# Designing a minibinder for Sphingomonas stringent starvation protein B

Target, stringent starvation protein B from Sphingomonas: MSDGLPDSLIPYDEIVQEALRAVVGRVLGSVAAGGGLPGEHHFYITFKTQAPGVDIPARLIERFPDEMTIVLQNRYWDLTVDDERFSVGLSFNQVPSKLDIPYSAITGFHDPAVNFELRFQAQEEPEGPEPHDEAENDAVERVDDGSNVVSVDFKRKK

Starting minibinder: QSIPELRREYKYIFRRLKRRAKKNSRARYYLRMFLRVLDNGQITDERALRNYFRRYIRILERYQ

Modelled complex:
Amino acid sequence: MSDGLPDSLIPYDEIVQEALRAVVGRVLGSVAAGGGLPGEHHFYITFKTQAPGVDIPARLIERFPDEMTIVLQNRYWDLTVDDERFSVGLSFNQVPSKLDIPYSAITGFHDPAVNFELRFQAQEEPEGPEPHDEAENDAVERVDDGSNVVSVDFKRKK
Amino acid sequence: QSIPELRREYKYIFRRLKRRAKKNSRARYYLRMFLRVLDNGQITDERALRNYFRRYIRILERYQ
């Protein structure tokens, strides 16, 4: 919906998103070169598991078919970083896995130790109308009204 | 206490904290991320689970 301003012919939002993805690469590269995360820093990275260029074990895609969140702290190995992607070893349920993730697949990067976060879209797609973003994965445990029926009925959440 | 029981206990505590933080959207978001990692299989031994829980509590105190 138009808010009275002309549409920009310069895709500033996309340009900023690409620049901010480069920030993630610079941060991870610094960690790789420095031999680990300094202080209490730790990174939560969320990415689209089926985005182009993502290479992770099929069992992780089966379990997390849309998005996956990982943490980088002190139980990782073989962190390698270039301008387009990073690769890291992590264990899931004691099974070692190699993840190779392009920055373009990342939807979130967070360092809670210093309250730093970046959020991205996979690309600047024209989903202007926000259909309900009913993230089905987090609303289910709220059943304190005794009905215990999963009812996302309420309209708006007061 | 078995590891699955401990994980369920921590999930319960975090879900309660998330419900109680209803006005603090940043705290709710971080609790959601903590719950995702708690369930993704990266943290599987008792010492790691307990350390992860303490770290959450410490982080939440900073965000007050």

All structures and binding outcomes here are computed predictions, and none comes from an experiment.

## Helix 2 and the adjoining loop

Problem 1. In binder helix 2, R26 forms a salt bridge with target E117 and rests against target N115, hydrogen bonding to it. Does R26→K leave the target bound more firmly than the starting design does?

Solution. No, the prediction is about as firmly. The pose shifts, but lysine makes the same contacts, so either positive side chain seems to serve. The starting sequence remains the working design.

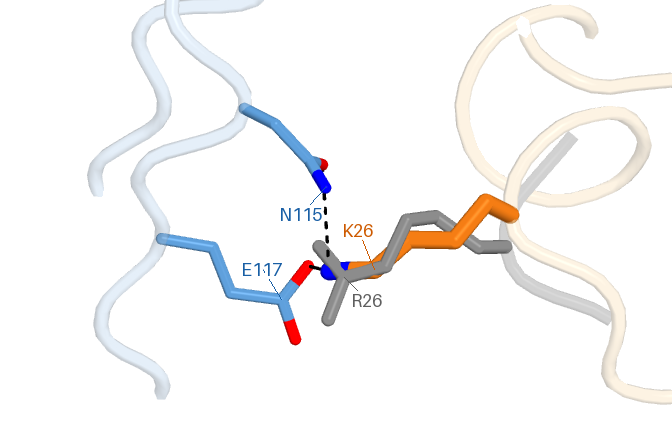
R26→K beside target N115 and E117, with the old side chain gray, the new one orange and target residues blue. Each close-up shows one of several predicted models, with close polar atoms joined by dashes; a bond that most other predictions lack is treated as absent in the text.

Problem 2. Binder E9 in helix 1 has no stable target partner, R26 meets target N115 and E117, and loop residue D45 pairs with target R75. Does E9→R/R26→K/D45→S improve complementarity at the interface?

Solution. No, predicted binding is essentially unchanged, and the mutant is set aside. R9 finds no partner, K26 only grazes the target, and S45 loses the salt bridge. New packing elsewhere, including binder F34 on target P112 and binder V37 on target I70, may offset the losses.

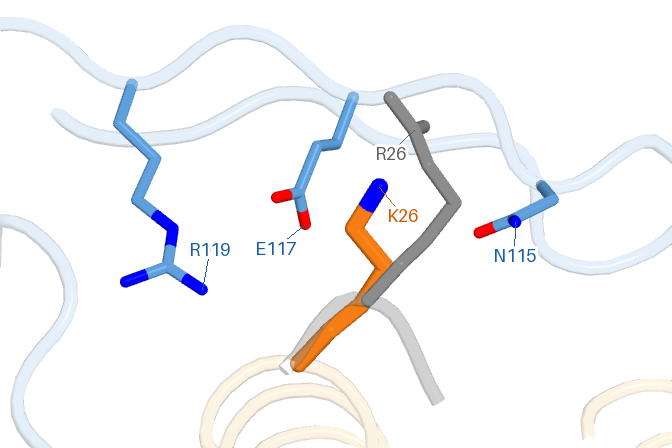
R26→K with target N115, E117 and R119.

Problem 3. Binder R36 pairs with target E67 and hydrogen bonds to target T69. In helix 3, Y56 brushes target Y44 and R62 bonds to the backbone of target A113. R36→K/Y56→F/R62→T: keep or toss?

Solution. Toss; predicted binding worsens. K36 retains the salt bridge but not the hydrogen bond, while F56 and T62 make no lasting contact. The pose shifts, and binder Y30 and I59 also lose interactions. The missing hydrogen bonds plausibly matter, though no single substitution can be blamed.

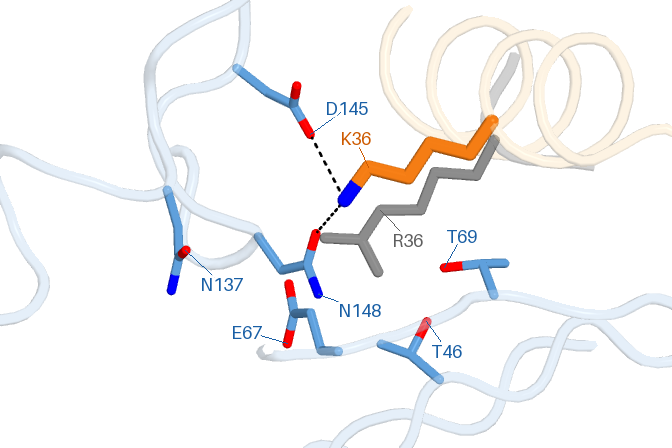
R36→K with target residues including T46, E67 and T69.

Problem 4. Binder loop residue T44 lies just within reach of target N93 and Q94. Would you expect T44→D to hold the target more firmly than the working design does?

Solution. No, the modelled hold is about the same, so T44 stays. In a shifted pose, aspartate pairs with target R75 and hydrogen bonds to target S91 and Q94. The cost of stripping water from a carboxylate may cancel these gains.

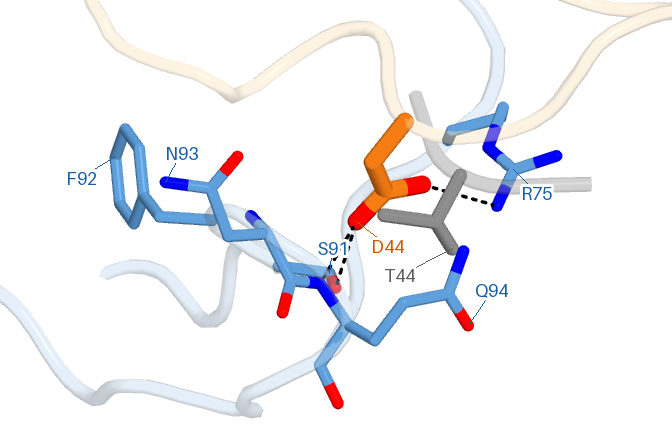
T44→D with target R75, S91, F92, N93 and Q94.

## Helix 2 and its flanking helices

Problem 5. At the end of binder helix 2, N40 lies against target F92, hydrogen bonds to the backbone of target T69, and bonds through its own backbone to target R63. In helix 3, A48 skims target R75 and R58 has no regular partner. Does N40→S/A48→L/R58→Q improve the fit?

Solution. No, predicted binding is far worse, and the mutant is dropped. It cannot be placed reliably on the target, so no contacts explain the result. Serine may be too short to replace asparagine, but the other substitutions could contribute.

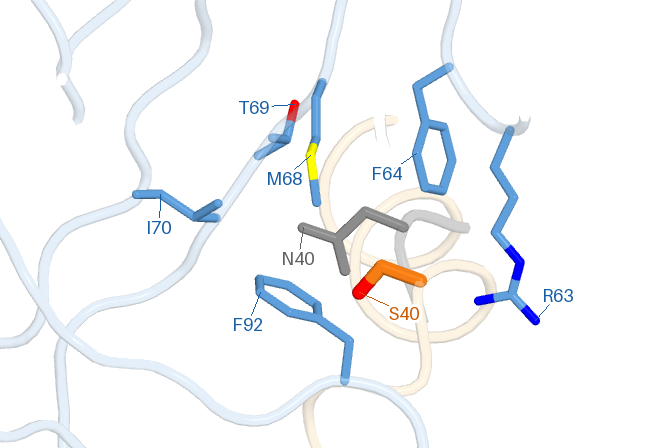
N40→S with target residues including R63, F64, T69 and F92.

Problem 6. In binder helix 1, R19 sits against the like-charged target R142. Binder N40 meets target R63, T69 and F92, and D45 pairs with target R75. R19→M/N40→Y/D45→W: keep or toss, binding-wise?

Solution. Toss; computed binding worsens sharply, and no dependable pose emerges. Any relief of charge repulsion may be outweighed by putting bulky rings in place of two small polar side chains.

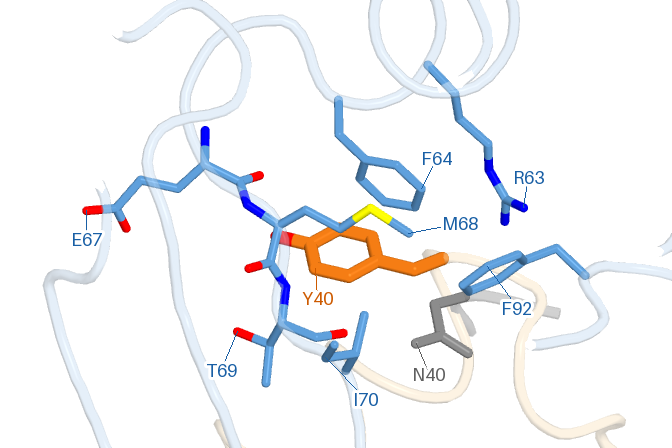
N40→Y laid onto the earlier design's pose, near target R63, F64, T69 and F92.

Problem 7. Binder Y30 hydrogen bonds to target N115, while K18 and R32 lightly touch target D138 and A135, respectively. Is the target held more firmly after K18→R/Y30→L/R32→S?

Solution. No, about as firmly in the prediction, and the working design stands. The pose moves, R18 and S32 have no steady partners, and L30 settles against target P112. Nonpolar packing may compensate for the lost hydrogen bond.

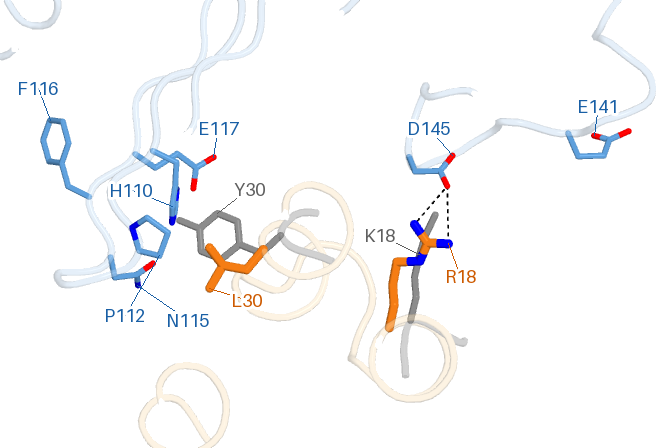
Y30→L and K18→R with target residues including H110, P112, N115 and E141.

Problem 8. Binder F34 rests on target Y44, which binder Y56 also grazes, and N40 engages target R63, T69 and F92. Does F34→I/N40→M/Y56→W make the surfaces more complementary?

Solution. No, modelled binding is much worse, and the mutant is discarded. Its pose is too uncertain to interpret. Every severe loss so far includes a substitution at binder N40, which casts suspicion on that position without isolating it.

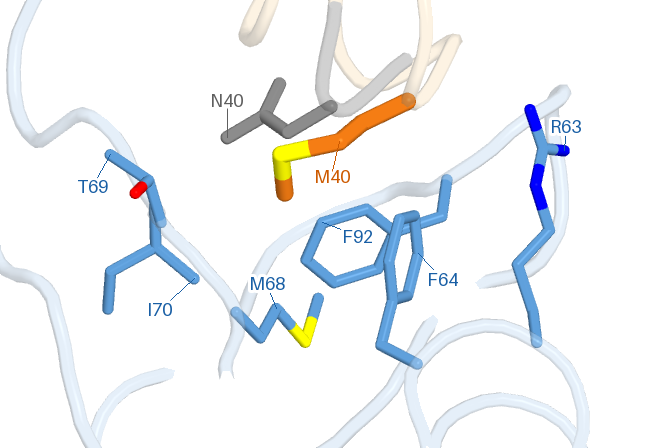
N40→M with target residues including F64, M68, T69 and F92.

Problem 9. R32 in binder helix 2 makes only glancing contact with target A135. R32→K: keep or toss?

Solution. Keep; predicted binding improves, and K32 enters the working design. The pose shifts, yet lysine has no persistent target contact, so its contacts do not explain the gain.

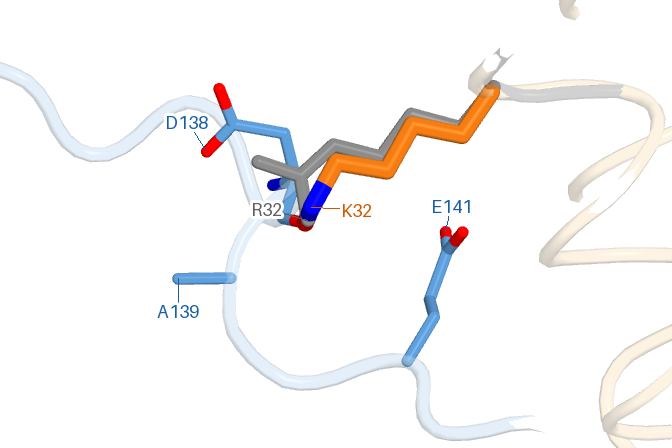
R32→K with the old binder laid onto the new pose, near target D138, A139 and E141.

Problem 10. Binder N40 now nestles against target F64 and F92, still bonded to the backbone of target T69. Do you think N40→T tightens the hold?

Solution. No, the predicted hold is weaker, so N40 stays. Threonine touches target F64, M68 and F92 but loses the backbone hydrogen bond, and binder Y52 loses its bond to target Y44. This lone substitution suggests that packing cannot replace asparagine's amide, consistent with the serine, tyrosine and methionine mutants.

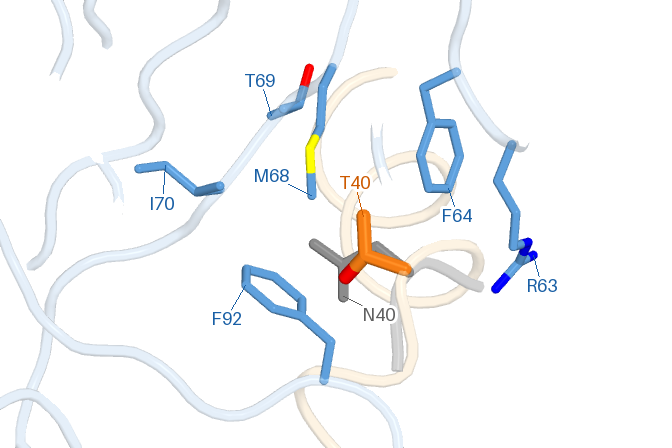
N40→T with target residues including F64, M68, T69 and F92.

## The loop and helix 3

Problem 11. Binder D45 forms a salt bridge from the loop to target R75. Does D45→L improve complementarity?

Solution. No, computed binding worsens, and leucine is rejected. It makes no stable target contact, and binder R55 comes away from target H42. Gains elsewhere apparently fail to repay the lost charge pair.

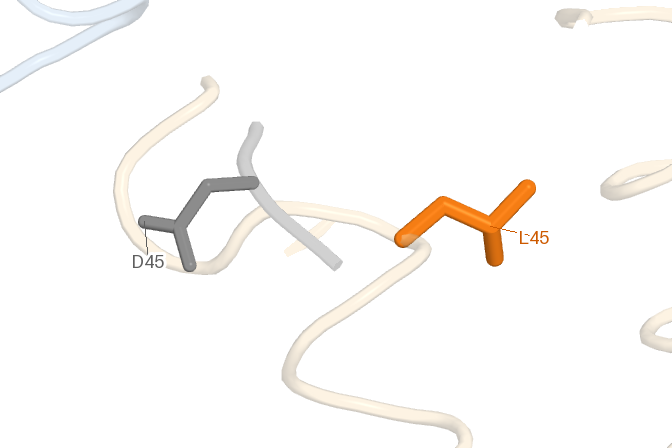
D45→L with the old binder laid onto the new pose and no target residue near enough to draw.

Problem 12. Binder D45, the partner of target R75, can also be exchanged for a neutral residue of similar shape. D45→N: keep or toss?

Solution. Toss; binding is predicted to worsen. Asparagine scarcely reaches target R75, which, together with leucine, points to charge as the useful feature. The requirement seems conditional, since D45→S is tolerated alongside other substitutions in the starting design.

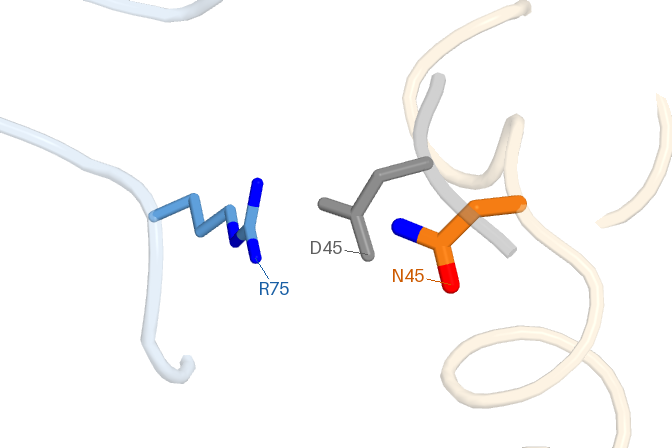
D45→N with target R75.

Problem 13. Binder R26 now touches target N115 and pairs with target D144. In helix 3, A48 skims target R75 and Y56 leans on target Y44. I'm curious whether you expect a firmer hold from R26→K/A48→D/Y56→E.

Solution. Yes, the predicted hold is firmer, and all three substitutions join the working design. D48 takes over the salt bridge to target R75 from binder D45. E56 lies against target H42 and Y44 and hydrogen bonds to both, while K26 only brushes target N115. The carboxylates suit these positive or hydrogen-donating partners and plausibly drive the gain, but neither is tested alone.

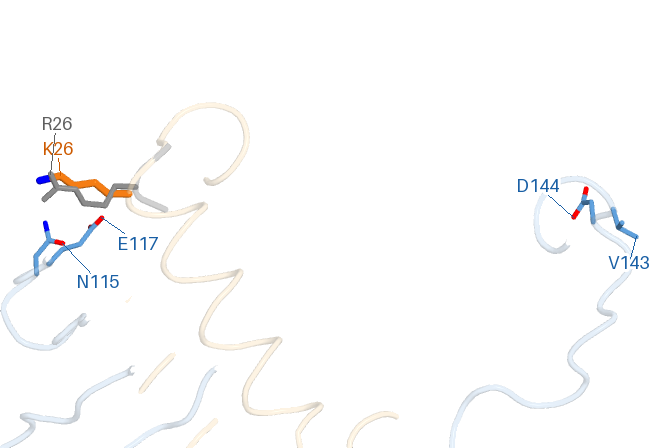
R26→K with target N115, E117, V143 and D144.

Problem 14. Binder Y52 both presses against target Y44 and hydrogen bonds to it. Does Y52→F improve the match?

Solution. No, modelled binding is about the same, and Y52 stays. Phenylalanine preserves the packing without the hydrogen bond, suggesting that the ring matters more than the hydroxyl.

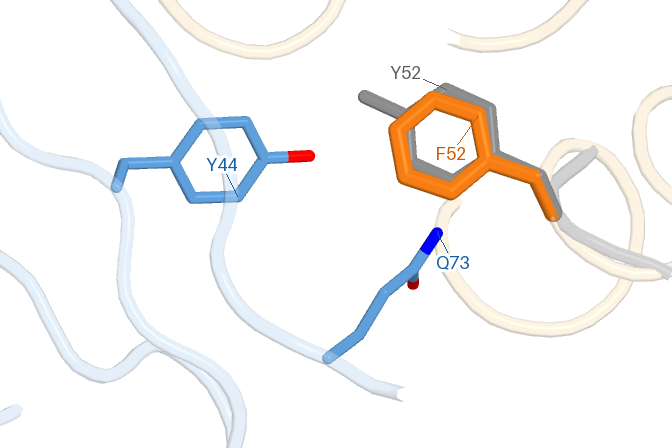
Y52→F with the old binder laid onto the new pose, beside target Y44 and Q73.

## From helix 1 across to the loop

Problem 15. Y12 in binder helix 1 has no sustained contact with the target. Y12→R: keep or toss, binding-wise?

Solution. Keep; computed binding improves, and R12 is carried forward. Arginine has no steady partner either, so the effect is probably indirect. Binder Y30 gains a hydrogen bond to target N115 and binder F34 gains packing on target Y44, but other contacts disappear, leaving the cause unclear.

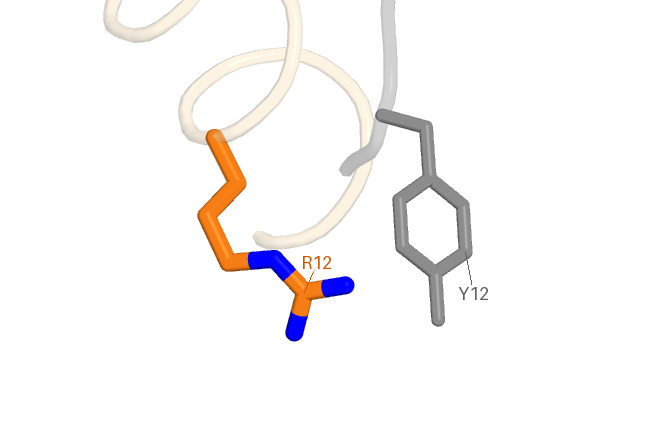
Y12→R with the old binder laid onto the new pose and no target residue within drawing distance.

Problem 16. Binder D39 grazes target R63, N40 engages target F64, T69 and F92, and Y52 bonds to target Y44. Does D39→E/N40→T/Y52→F grip more firmly than the working design?

Solution. No, far less firmly in the prediction, and none is adopted. E39 remains marginal, while T40 and F52 keep packing but lose their hydrogen bonds. N40→T is the likeliest contributor, given its effect alone, although the combination may deepen the loss.

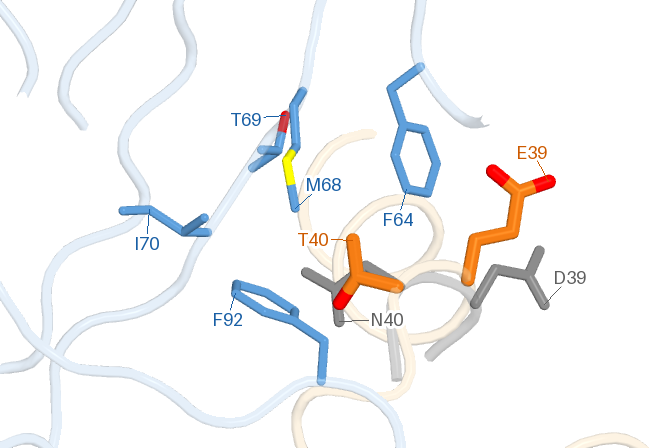
N40→T and D39→E with target F64, M68, T69, I70 and F92.

Problem 17. Binder T44 still only skirts target N93 and Q94. Does T44→D improve complementarity in the present working design?

Solution. No, predicted binding is again about level, and T44 remains. Aspartate hydrogen bonds to target S91 and the backbone of target N93 and Q94, this time without a salt bridge. These bonds may merely replace ones it would make with water.

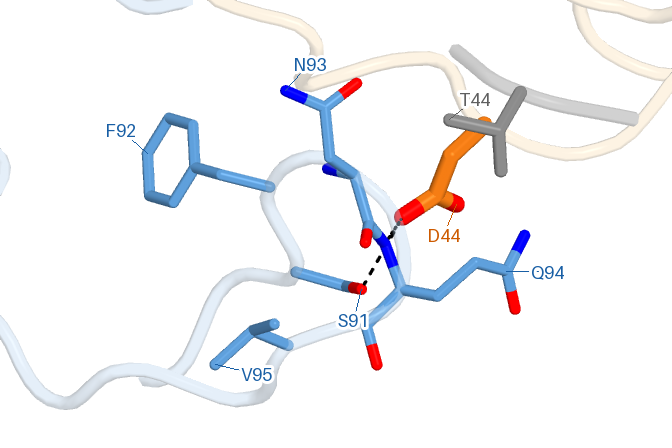
T44→D with target S91, F92, N93, Q94 and V95.

Problem 18. In binder helix 2, Y29 lies against target H110 and R119. Y29→S: keep or toss?

Solution. Either; modelled binding is essentially unaffected, and the working design retains Y29. Serine gives up the packing but hydrogen bonds to target R119, apparently an even trade.

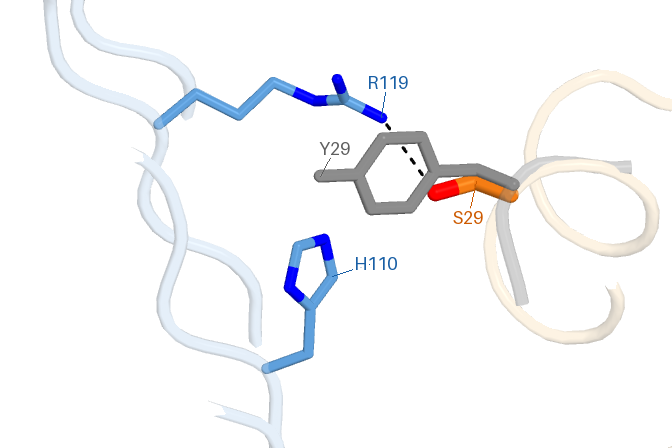
Y29→S with target H110 and R119.

Problem 19. Binder loop residue Q42 fits against target I70 and F92 and hydrogen bonds to the backbone of target V71. Would Q42→W leave the target more firmly bound?

Solution. No, predicted binding is much weaker, so Q42 stays. Tryptophan reaches a largely nonpolar patch including target M68, I70, L90, F92 and L99, and bonds to the backbone of target T69 instead. Meanwhile, binder R36 loses its salt bridge to target E67, and binder Y30 and M33 lose packing. The large ring may win local contact by unsettling helix 2.

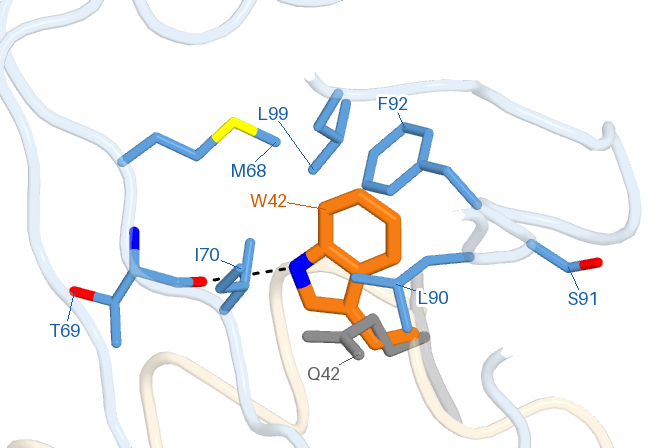
Q42→W with target residues including M68, T69, I70, L90, F92 and L99.

## The whole interface

The best design carries Y12→R/R26→K/R32→K/A48→D/Y56→E. It is predicted to bind far better than the starting design, and its interface is modelled with confidence.

Final sequence: QSIPELRREYKRIFRRLKRRAKKNSKARYYLKMFLRVLDNGQITDERDLRNYFRREIRILERYQ

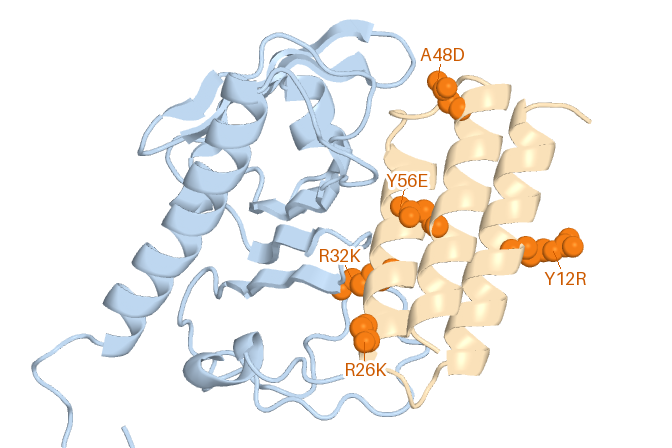
The final complex, with the target pale blue, the binder pale orange and side chains that differ from the start as orange spheres.

The predictions favor amide side chains at binder positions 40 and 42, which lie against target F92 while hydrogen bonding to the strand backbone at target T69 and V71. Nearby, binder R36 pairs with target E67, and the nonpolar binder residues M33, F34 and V37 cover target Y44.

On helix 3, they favor the design with acids at binder positions 48 and 56, the first facing target R75 and the second target H42 and Y44. Either tyrosine or phenylalanine serves at binder position 52, and binder I59, R62 and Y63 hold the target loop around P112. Binder positions 26, 29 and 44 tolerate the alternatives tried, while R12 and K32 help for reasons the contacts leave open.

The predictions disfavor replacing binder N40, putting tryptophan at binder position 42 and, in most settings tried, leaving target R75 without an acidic partner. Extra contact alone does not reliably improve predicted binding, especially when it displaces an existing hydrogen bond to the target's backbone.